Biochemist: Which surface does this antibody Fv cover? The target is an archaeal lipoate-protein ligase, or possibly one domain of it.

Target: MIGTASEKVPGGKLVRVKLNFDNGKIFSAAITGDFFIHPEDKINELEEIFIGKSIFFEKADMLKLLEGIVEKHDMKLVGITPEYIVKIAKDAIAAGTEKSMQDEAEKKKKENS

Starting design: VH: DVQLQESGPSLVKPSQTLSLTCSVTGDSSSLPLWSWIRKFPGNRLEYMGYVLSSGGTFYNPSLKSRISITRDTSKNQYYLDLNSVTTEDTATYYCANLNRNYWGQGTLVTVSA VL: DIVLTQSPATLSVTPGNSVSLSCRASQSVDDFLHWYQQKSHESPRLLIKFVSQLASGIPSRFSGSGSGTDFTLSINSVETEDFGMYFCQQNYNPLVTFGGGTKLEIK

This is the structural model for those sequences.
């Protein structure tokens, strides 16, 4: 399953989150957009924290993990926040789940035709 | 700085189990997803599957009855077992973390009577 | 399986000229399409991720474009170090697949 969501962060930038998940576990994550992160390569750490997590993760728990990464690397975030990363990630999961249900229903229509 | 090294036999007889080890060194030992990929003669690449640090797996359906990917996090090692090999399994085998673009150097395994 | 078809199979070019390599997917992969270079006796090297994002340390003469099913890798002013194999790769689903490759060789 694949889920994508985008949102313009209030006072910030357009942020896109893409999640790939299988059997309720995330196996790929990408965070893109017009924001700035320093050090730039530490975006990989923010992405990787999602890998292996359940799609049913608690927002507060994920937020703490992301904030821990930001603090560990003394990151500077412009136009993006950990809070909005988690929000958009949940939106991406919801979009991917809905898309998968639609695809399954369409396949069953074709089998029954 | 991360290095991946494949090890195991270079020659395996048909019907035997091909067993390879990926040893990971450097400061990324806790990365959440590790893959095995093989390259056949003629430059065709085939994704074999992955293991999560949590133990969850995904296997290429064409290999699912024959493949096992496991891990030992205390040794930072990842293992490939491929049962019932044939000459068609002759390939260069890589371990990888695709998200970080980490690849081992590859190991050629020849399956021959 | 999502099949990635690369064309041409071999591309001969004089250094300094520009080239484009094609990758076509058997179904939409959205923008989950990546490009790799592999030189003889080396491991694959990521060039482009997510269609158009240049990987770290990759020269700006490499670029990517496309969406859905049709993708292009472009090399502006090919250098002698660019010769080798090029593969597209998709991770739209858990079963990652690779294209058959394009060999870039000196004319």
């Amino acid at each position: 399953m694949i889920g994508t969501a985008s949102e313009k962060v209030p006072g910030g930038k357009l942020v896109r989150v893409k999640l790939n998940f299988d059997n309720g576990k995330i196996f790929s994550a990408a965070i893109t957009g017009d924001f700035f992160i320093h050090p730039e390569d530490k975006i990989n750490e923010l992405e990787e924290i999602f890998i292996g997590k359940s799609i049913f993760f608690e927002k507060a728990d994920m937020l703490k993990l992301l904030e821990g990464i930001v603090e560990k690397h003394d990151m500077k975030l412009v136009g993006i926040t950990p809070e909005y990363i988690v929000k958009i990630a949940k939106d991406a999961i919801a979009a991917g789940t809905e898309k998968s249900m639609q695809d399954e229903a369409e396949k069953k229509k074709k089998e029954n035709s | 700085d991360v290095q991946l090294q494949e090890s195991g036999p270079s020659l395996v007889k048909p019907s035997q189990t091909l067993s390879l080890t990926c040893s990971v060194t450097g400061d990324s030992s806790s990365l959440p997803l590790w893959s095995w990929i093989r390259k056949f003669p003629g430059n065709r690449l085939e994704y074999m599957g992955y293991v999560l640090s949590s133990g969850g797996t995904f296997y290429n359906p064409s290999l699912k009855s024959r493949i096992s990917i496991t891990r030992d996090t205390s040794k930072n090692q990842y293992y490939l077992d491929l049962n019932s090999v044939t000459t068609e399994d002759t390939a260069t085998y890589y371990c990888a973390n695709l998200n970080r673009n980490y690849w081992g150097q590859g190991t050629l395994v020849t399956v021959s009577a | 399986d999502i099949v990635l078809t690369q064309s041409p199979a071999t591309l001969s070019v004089t250094p300094g000229n520009s080239v484009s390599l094609s990758c076509r997917a058997s179904q939409s992969v959205d923008d989950f399409l990546h490009w790799y270079q592999q030189k003889s006796h080396e491991s694959p090297r990521l060039l482009i991720k997510f269609v158009s994002q240049l990987a770290s340390g990759i020269p700006s003469r490499f670029s990517g474009s496309g969406s859905g099913t049709d993708f292009t890798l472009s090399i502006n002013s090919v250098e002698t170090e660019d010769f080798g194999m090029y593969f597209c790769q998709q991770n739209y689903n858990p079963l990652v697949t690779f294209g058959g490759g394009t060999k870039l060789e000196i004319k």

Structural biologist: The light chain lies mostly over strands carrying R16, K18, D22 and F27. The heavy chain reaches F27, loop residue I51 and an acidic helix bearing E45 and E48. Every structure and binding effect here is inferred by computation, not observed. H: and L: mark the antibody's heavy and light chains, each numbered sequentially, and target residues have no prefix.

Biochemist: Take H:S53→Y + H:R100→N + L:N93→Q + L:P94→R. In CDR-H3, H:R100 forms salt bridges with E45 and E48, while L:P94 in CDR-L3 rests against D22 and F27. L:N93 grazes F27, and H:S53 has no regular partner.

Structural biologist: This variant comes out ahead in the prediction and becomes the best design so far. L:R94 pairs with D22 while still touching F27, and H:N100 hydrogen-bonds to E48 and the E45 backbone. Positions H:53 and L:93 gain nothing, but H:D27 and H:S29 now reach K72. The new charge pairs may help, though no single replacement can take the credit.

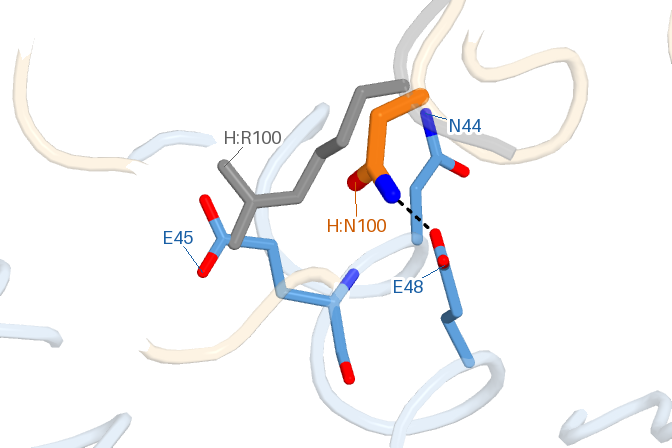
H:R100→N beside N44, E45 and E48, with the old binder overlaid on the new pose, the old side chain gray, the new one orange and target residues blue. In every panel, a dashed line is a polar contact in that particular model; the text goes by what most predictions agree on, which may be fewer bonds.

Biochemist: What about H:L33→M + H:N100→R? H:L33 in CDR-H1 touches I51 and bonds to E48 through its backbone, and H:N100 has those helix hydrogen bonds.

Structural biologist: It is expected to be a weaker binder, so neither is kept. H:M33 contacts F27 and I51, and arginine restores the salt bridges. However, CDR-H1 loses some contacts with K72 and E45. Perhaps the longer side chains shift that loop.

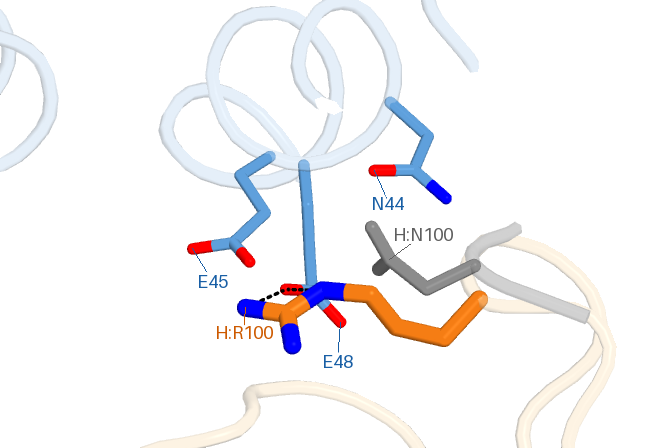
H:N100→R with N44, E45 and E48.

Biochemist: Consider H:N99→Y + L:D30→W. H:N99 lies against E48, and L:D30 in CDR-L1 forms a salt bridge with K18.

Structural biologist: That falls far behind in the prediction and is dropped. H:Y99 makes plenty of contacts, including A29, N44, E47 and I51, but L:W30 only leans on I2. Losing the K18 charge pair is a plausible cost, as is fitting a large ring against the helix.

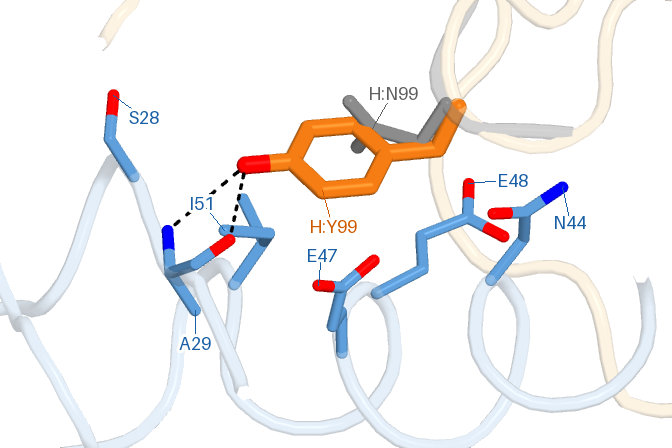
H:N99→Y among A29, N44, E47, E48 and I51.

Biochemist: And L:S56→R, where the CDR-L2 serine touches D41?

Structural biologist: Predicted binding is about the same, so serine stays. Arginine does form a salt bridge with D41, but such a pair may barely repay the cost of displacing water and restraining a flexible side chain.

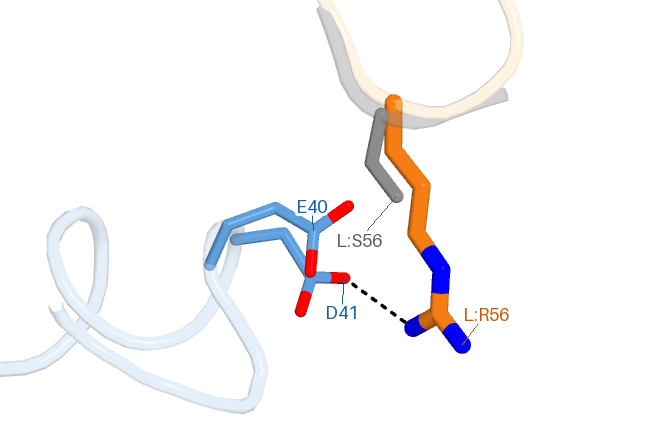
L:S56→R near E40 and D41.

Biochemist: In CDR-H1, H:P32 sits against E48. What does H:P32→R do?

Structural biologist: It is predicted to stabilize the complex and is carried forward. H:R32 lies along E48 and I49, and its backbone hydrogen-bonds to E48. Proline has no amide hydrogen to donate, so the gain may come largely from the backbone, outweighing the arginine's closeness to the positive K53.

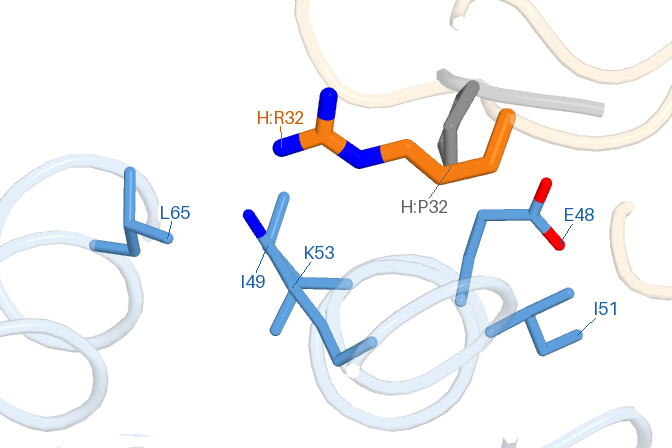
H:P32→R with E48, I49, I51 and K53.

Biochemist: H:S54 in CDR-H2 has no lasting contact with the target. How does H:S54→D fare?

Structural biologist: It is a better predicted binder and becomes the best design so far. The aspartate forms a salt bridge with K25. That probably explains the gain, since an idle position acquires an oppositely charged partner at no evident cost.

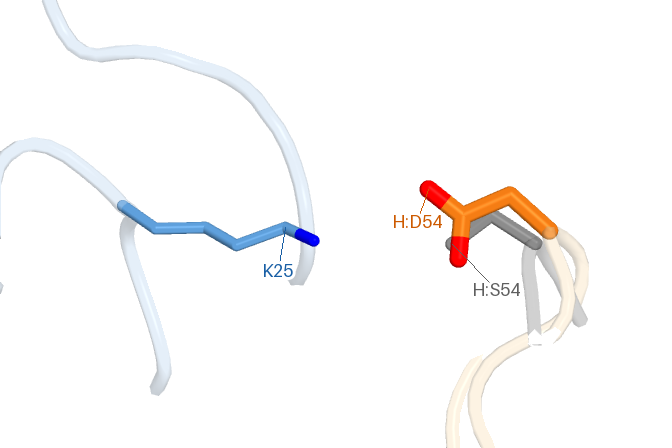
H:S54→D with K25.

Biochemist: What of H:S30→T, given that the serine hydrogen-bonds to E45?

Structural biologist: The prediction hardly moves, and serine is retained. Threonine finds no consistent partner and some neighboring contacts go, while H:S28 gains a hydrogen bond to K72. These changes may roughly cancel.

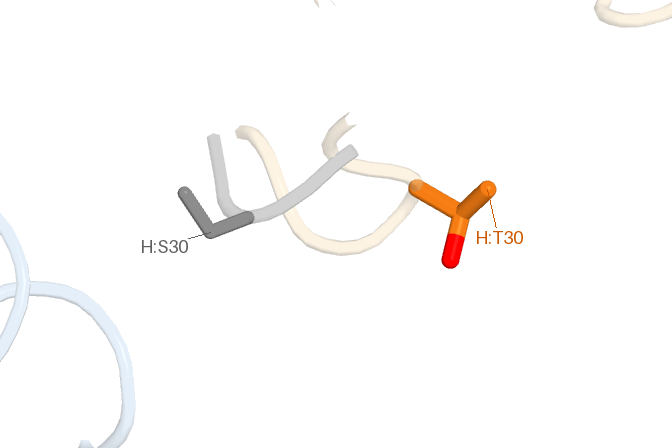
H:S30→T, with the old binder overlaid on the new pose and no target residue near enough to draw.

Biochemist: Now H:R32→W + L:D31→R. H:R32 lies along E48 and I49, bonding to E48 and the I49 backbone. L:D31 pairs with K18.

Structural biologist: Together they are predicted to destabilize the complex, so both are set aside. H:W32 keeps the backbone bond to E48 and also reaches I51 and K53, whereas L:R31 scarcely meets K18. Reversing a charge beside that lysine is the likelier problem, although its effect isn't isolated.

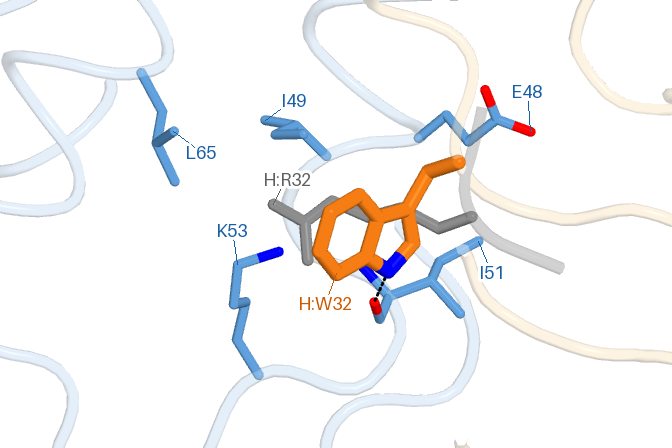
H:R32→W with E48, I49, I51 and K53.

Biochemist: How about H:R32→K + L:F32→L? The arginine has the same contacts, and the CDR-L1 phenylalanine spreads over I2, K18, N20 and S28.

Structural biologist: This is a poorer predicted binder, and the best design so far stands. H:K32 still lies on E48 and I49, but L:L32 touches only K18, and framework residue L:K49 loses its salt bridge with E47. Leucine probably covers the strands less well than a flat ring, though the lysine may share the blame.

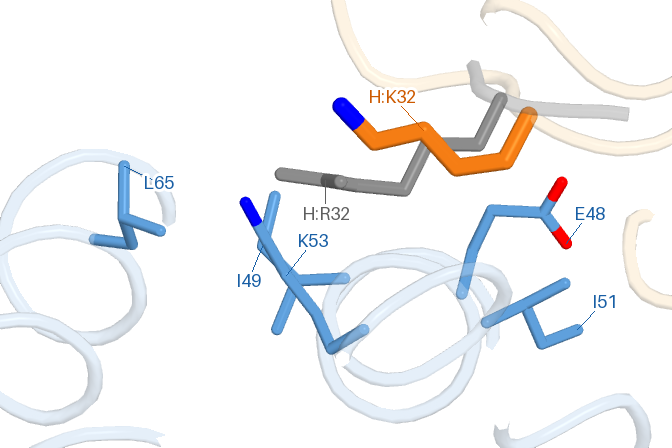
H:R32→K with E48, I49, I51 and K53.

Biochemist: L:N91 in CDR-L3 only brushes N20, F27 and S28. Does L:N91→S matter?

Structural biologist: Expected binding is essentially unchanged, so asparagine remains. Serine brushes the same residues, suggesting that neither side chain contributes much.

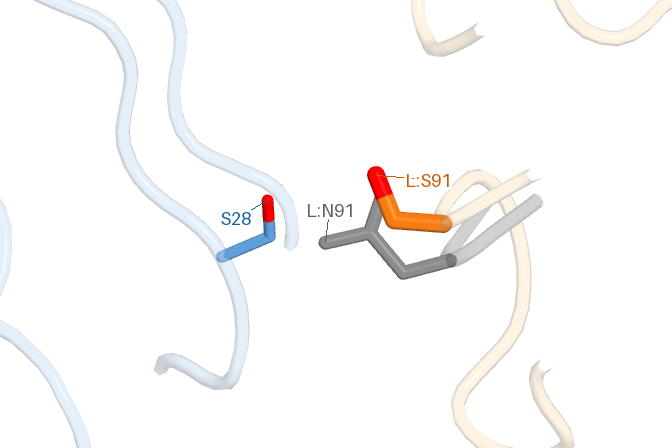
L:N91→S near S28.

Biochemist: And H:R32→V, at that site along E48 and I49?

Structural biologist: It comes out level in the prediction, and arginine stays. Valine preserves the backbone bond to E48 and nestles against E48 and I51. A positive charge therefore seems unnecessary here.

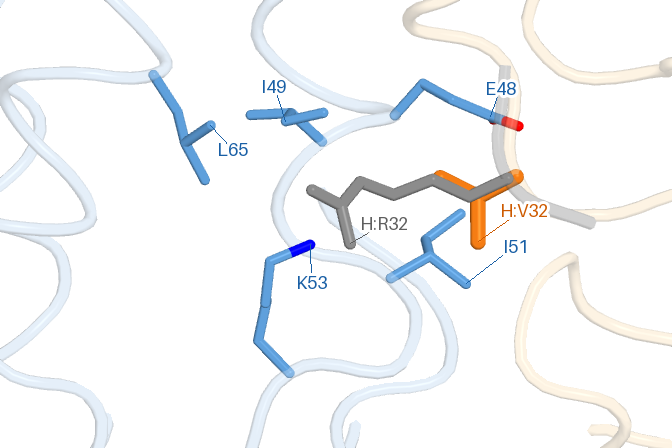
H:R32→V with E48, I49, I51 and K53.

Biochemist: What happens with H:R32→G at the same spot?

Structural biologist: It is expected to be a much weaker binder and is discarded. Glycine retains the backbone bond to E48 but packs against nothing. H:L33 also loses its bond to E48, and L:K49 its pairing with E47. So the backbone bond seems insufficient without a side chain to fill the space and steady the loop.

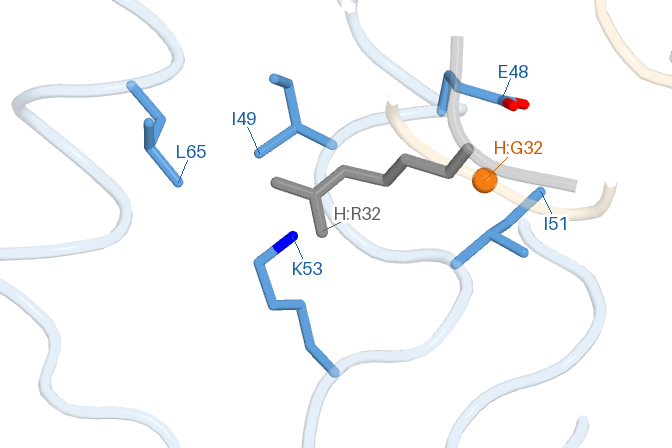
H:R32→G with E48, I49, I51 and K53.

Biochemist: Take H:N97→S + L:D30→Y. H:N97 in CDR-H3 hydrogen-bonds to E48, while L:D30 touches I2 and pairs with K18.

Structural biologist: That comes out behind in the prediction, and neither is adopted. The shorter H:S97 hardly reaches E48, and L:Y30 keeps only the I2 contact. Each gives up a polar interaction, so either could be responsible.

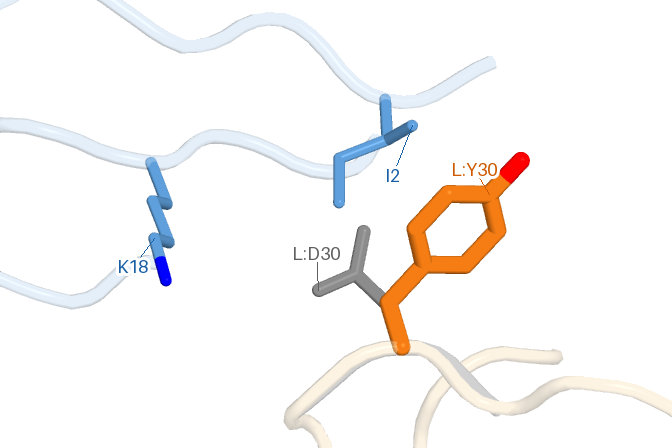
L:D30→Y with I2 and K18.

Biochemist: What about H:R32→H + H:L33→M? H:R32 lies along E48 and I49 near K53, H:L33 touches I51, and both backbones bond to E48.

Structural biologist: The pair is expected to be a stronger binder and becomes the best design so far. H:H32 hydrogen-bonds to the backbone of E48, I49 and I51, and being mostly neutral, it should ease repulsion from K53. H:M33 spans F27 and I51, and both bonds to E48 survive. Methionine also appeared in a variant that fell behind, so its own contribution is uncertain.

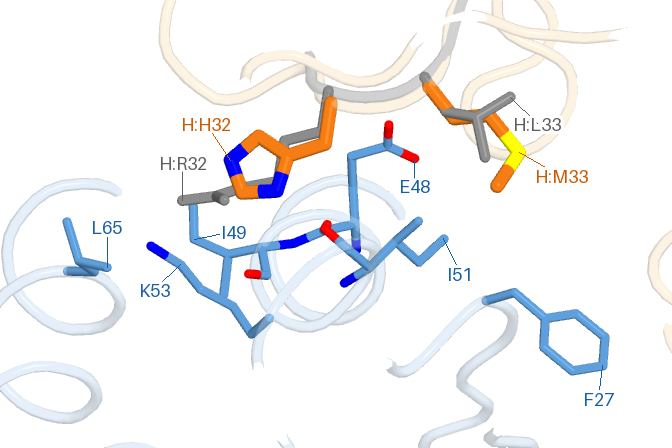
H:R32→H + H:L33→M with F27, E48, I49, I51 and K53.

Biochemist: Consider H:H32→Y + H:L52→D + H:N100→R + L:N91→S. H:H32 has those bonds to the target backbone, H:L52 in CDR-H2 rests on G52, H:N100 bonds to E45 and E48, and L:N91 grazes the strands.

Structural biologist: It lands far behind in the prediction and is not kept. No reliable binding arrangement emerges, so contacts cannot explain the result. L:N91→S made little difference alone, which casts suspicion on the heavy-chain replacements.

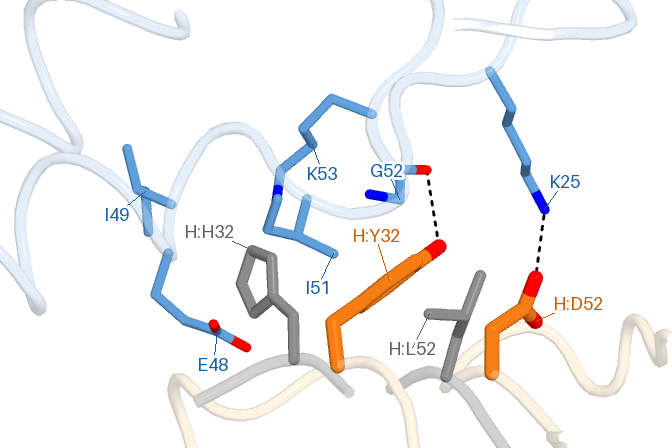
H:H32→Y + H:L52→D with K25, E48, I49, I51, G52 and K53.

Biochemist: Which design is best overall?

Structural biologist: The one carrying H:P32→H + H:L33→M + H:S53→Y + H:S54→D + H:R100→N + L:N93→Q + L:P94→R. It is a far better predicted binder than the start, and its interface is modelled with confidence.

Final design: VH: DVQLQESGPSLVKPSQTLSLTCSVTGDSSSLHMWSWIRKFPGNRLEYMGYVLYDGGTFYNPSLKSRISITRDTSKNQYYLDLNSVTTEDTATYYCANLNNNYWGQGTLVTVSA VL: DIVLTQSPATLSVTPGNSVSLSCRASQSVDDFLHWYQQKSHESPRLLIKFVSQLASGIPSRFSGSGSGTDFTLSINSVETEDFGMYFCQQNYQRLVTFGGGTKLEIK

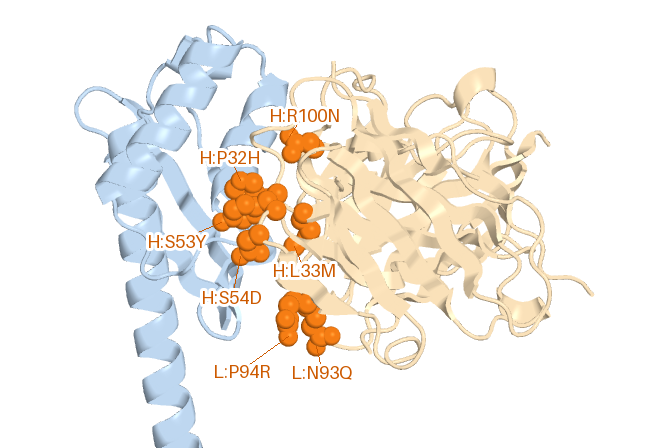
The whole final complex, with the target pale blue, the binder pale orange and side chains that differ from the start as orange spheres.

Biochemist: So what does this target want from a binder?

Structural biologist: Around E48, the predictions favor hydrogen bonding and close packing. H:32 does best with a free backbone amide and a side chain that packs, with histidine beside H:M33 the best combination seen. Asparagines at H:97, H:99 and H:100 line the helix, though none was tested alone.

Elsewhere they favor matched charges, most clearly H:D54 with K25, but also L:D30 and L:D31 by K18, L:R94 with D22 and H:D27 with K72. Nonpolar cover comes from L:F32 on the strands and H:M33 over F27 and I51.

The predictions argue against glycine or proline at H:32 and, less directly, against replacing the CDR-L1 aspartates, shrinking L:F32 or putting arginine at H:100. An extra salt bridge is no guarantee either, since the one to D41 brings no predicted gain.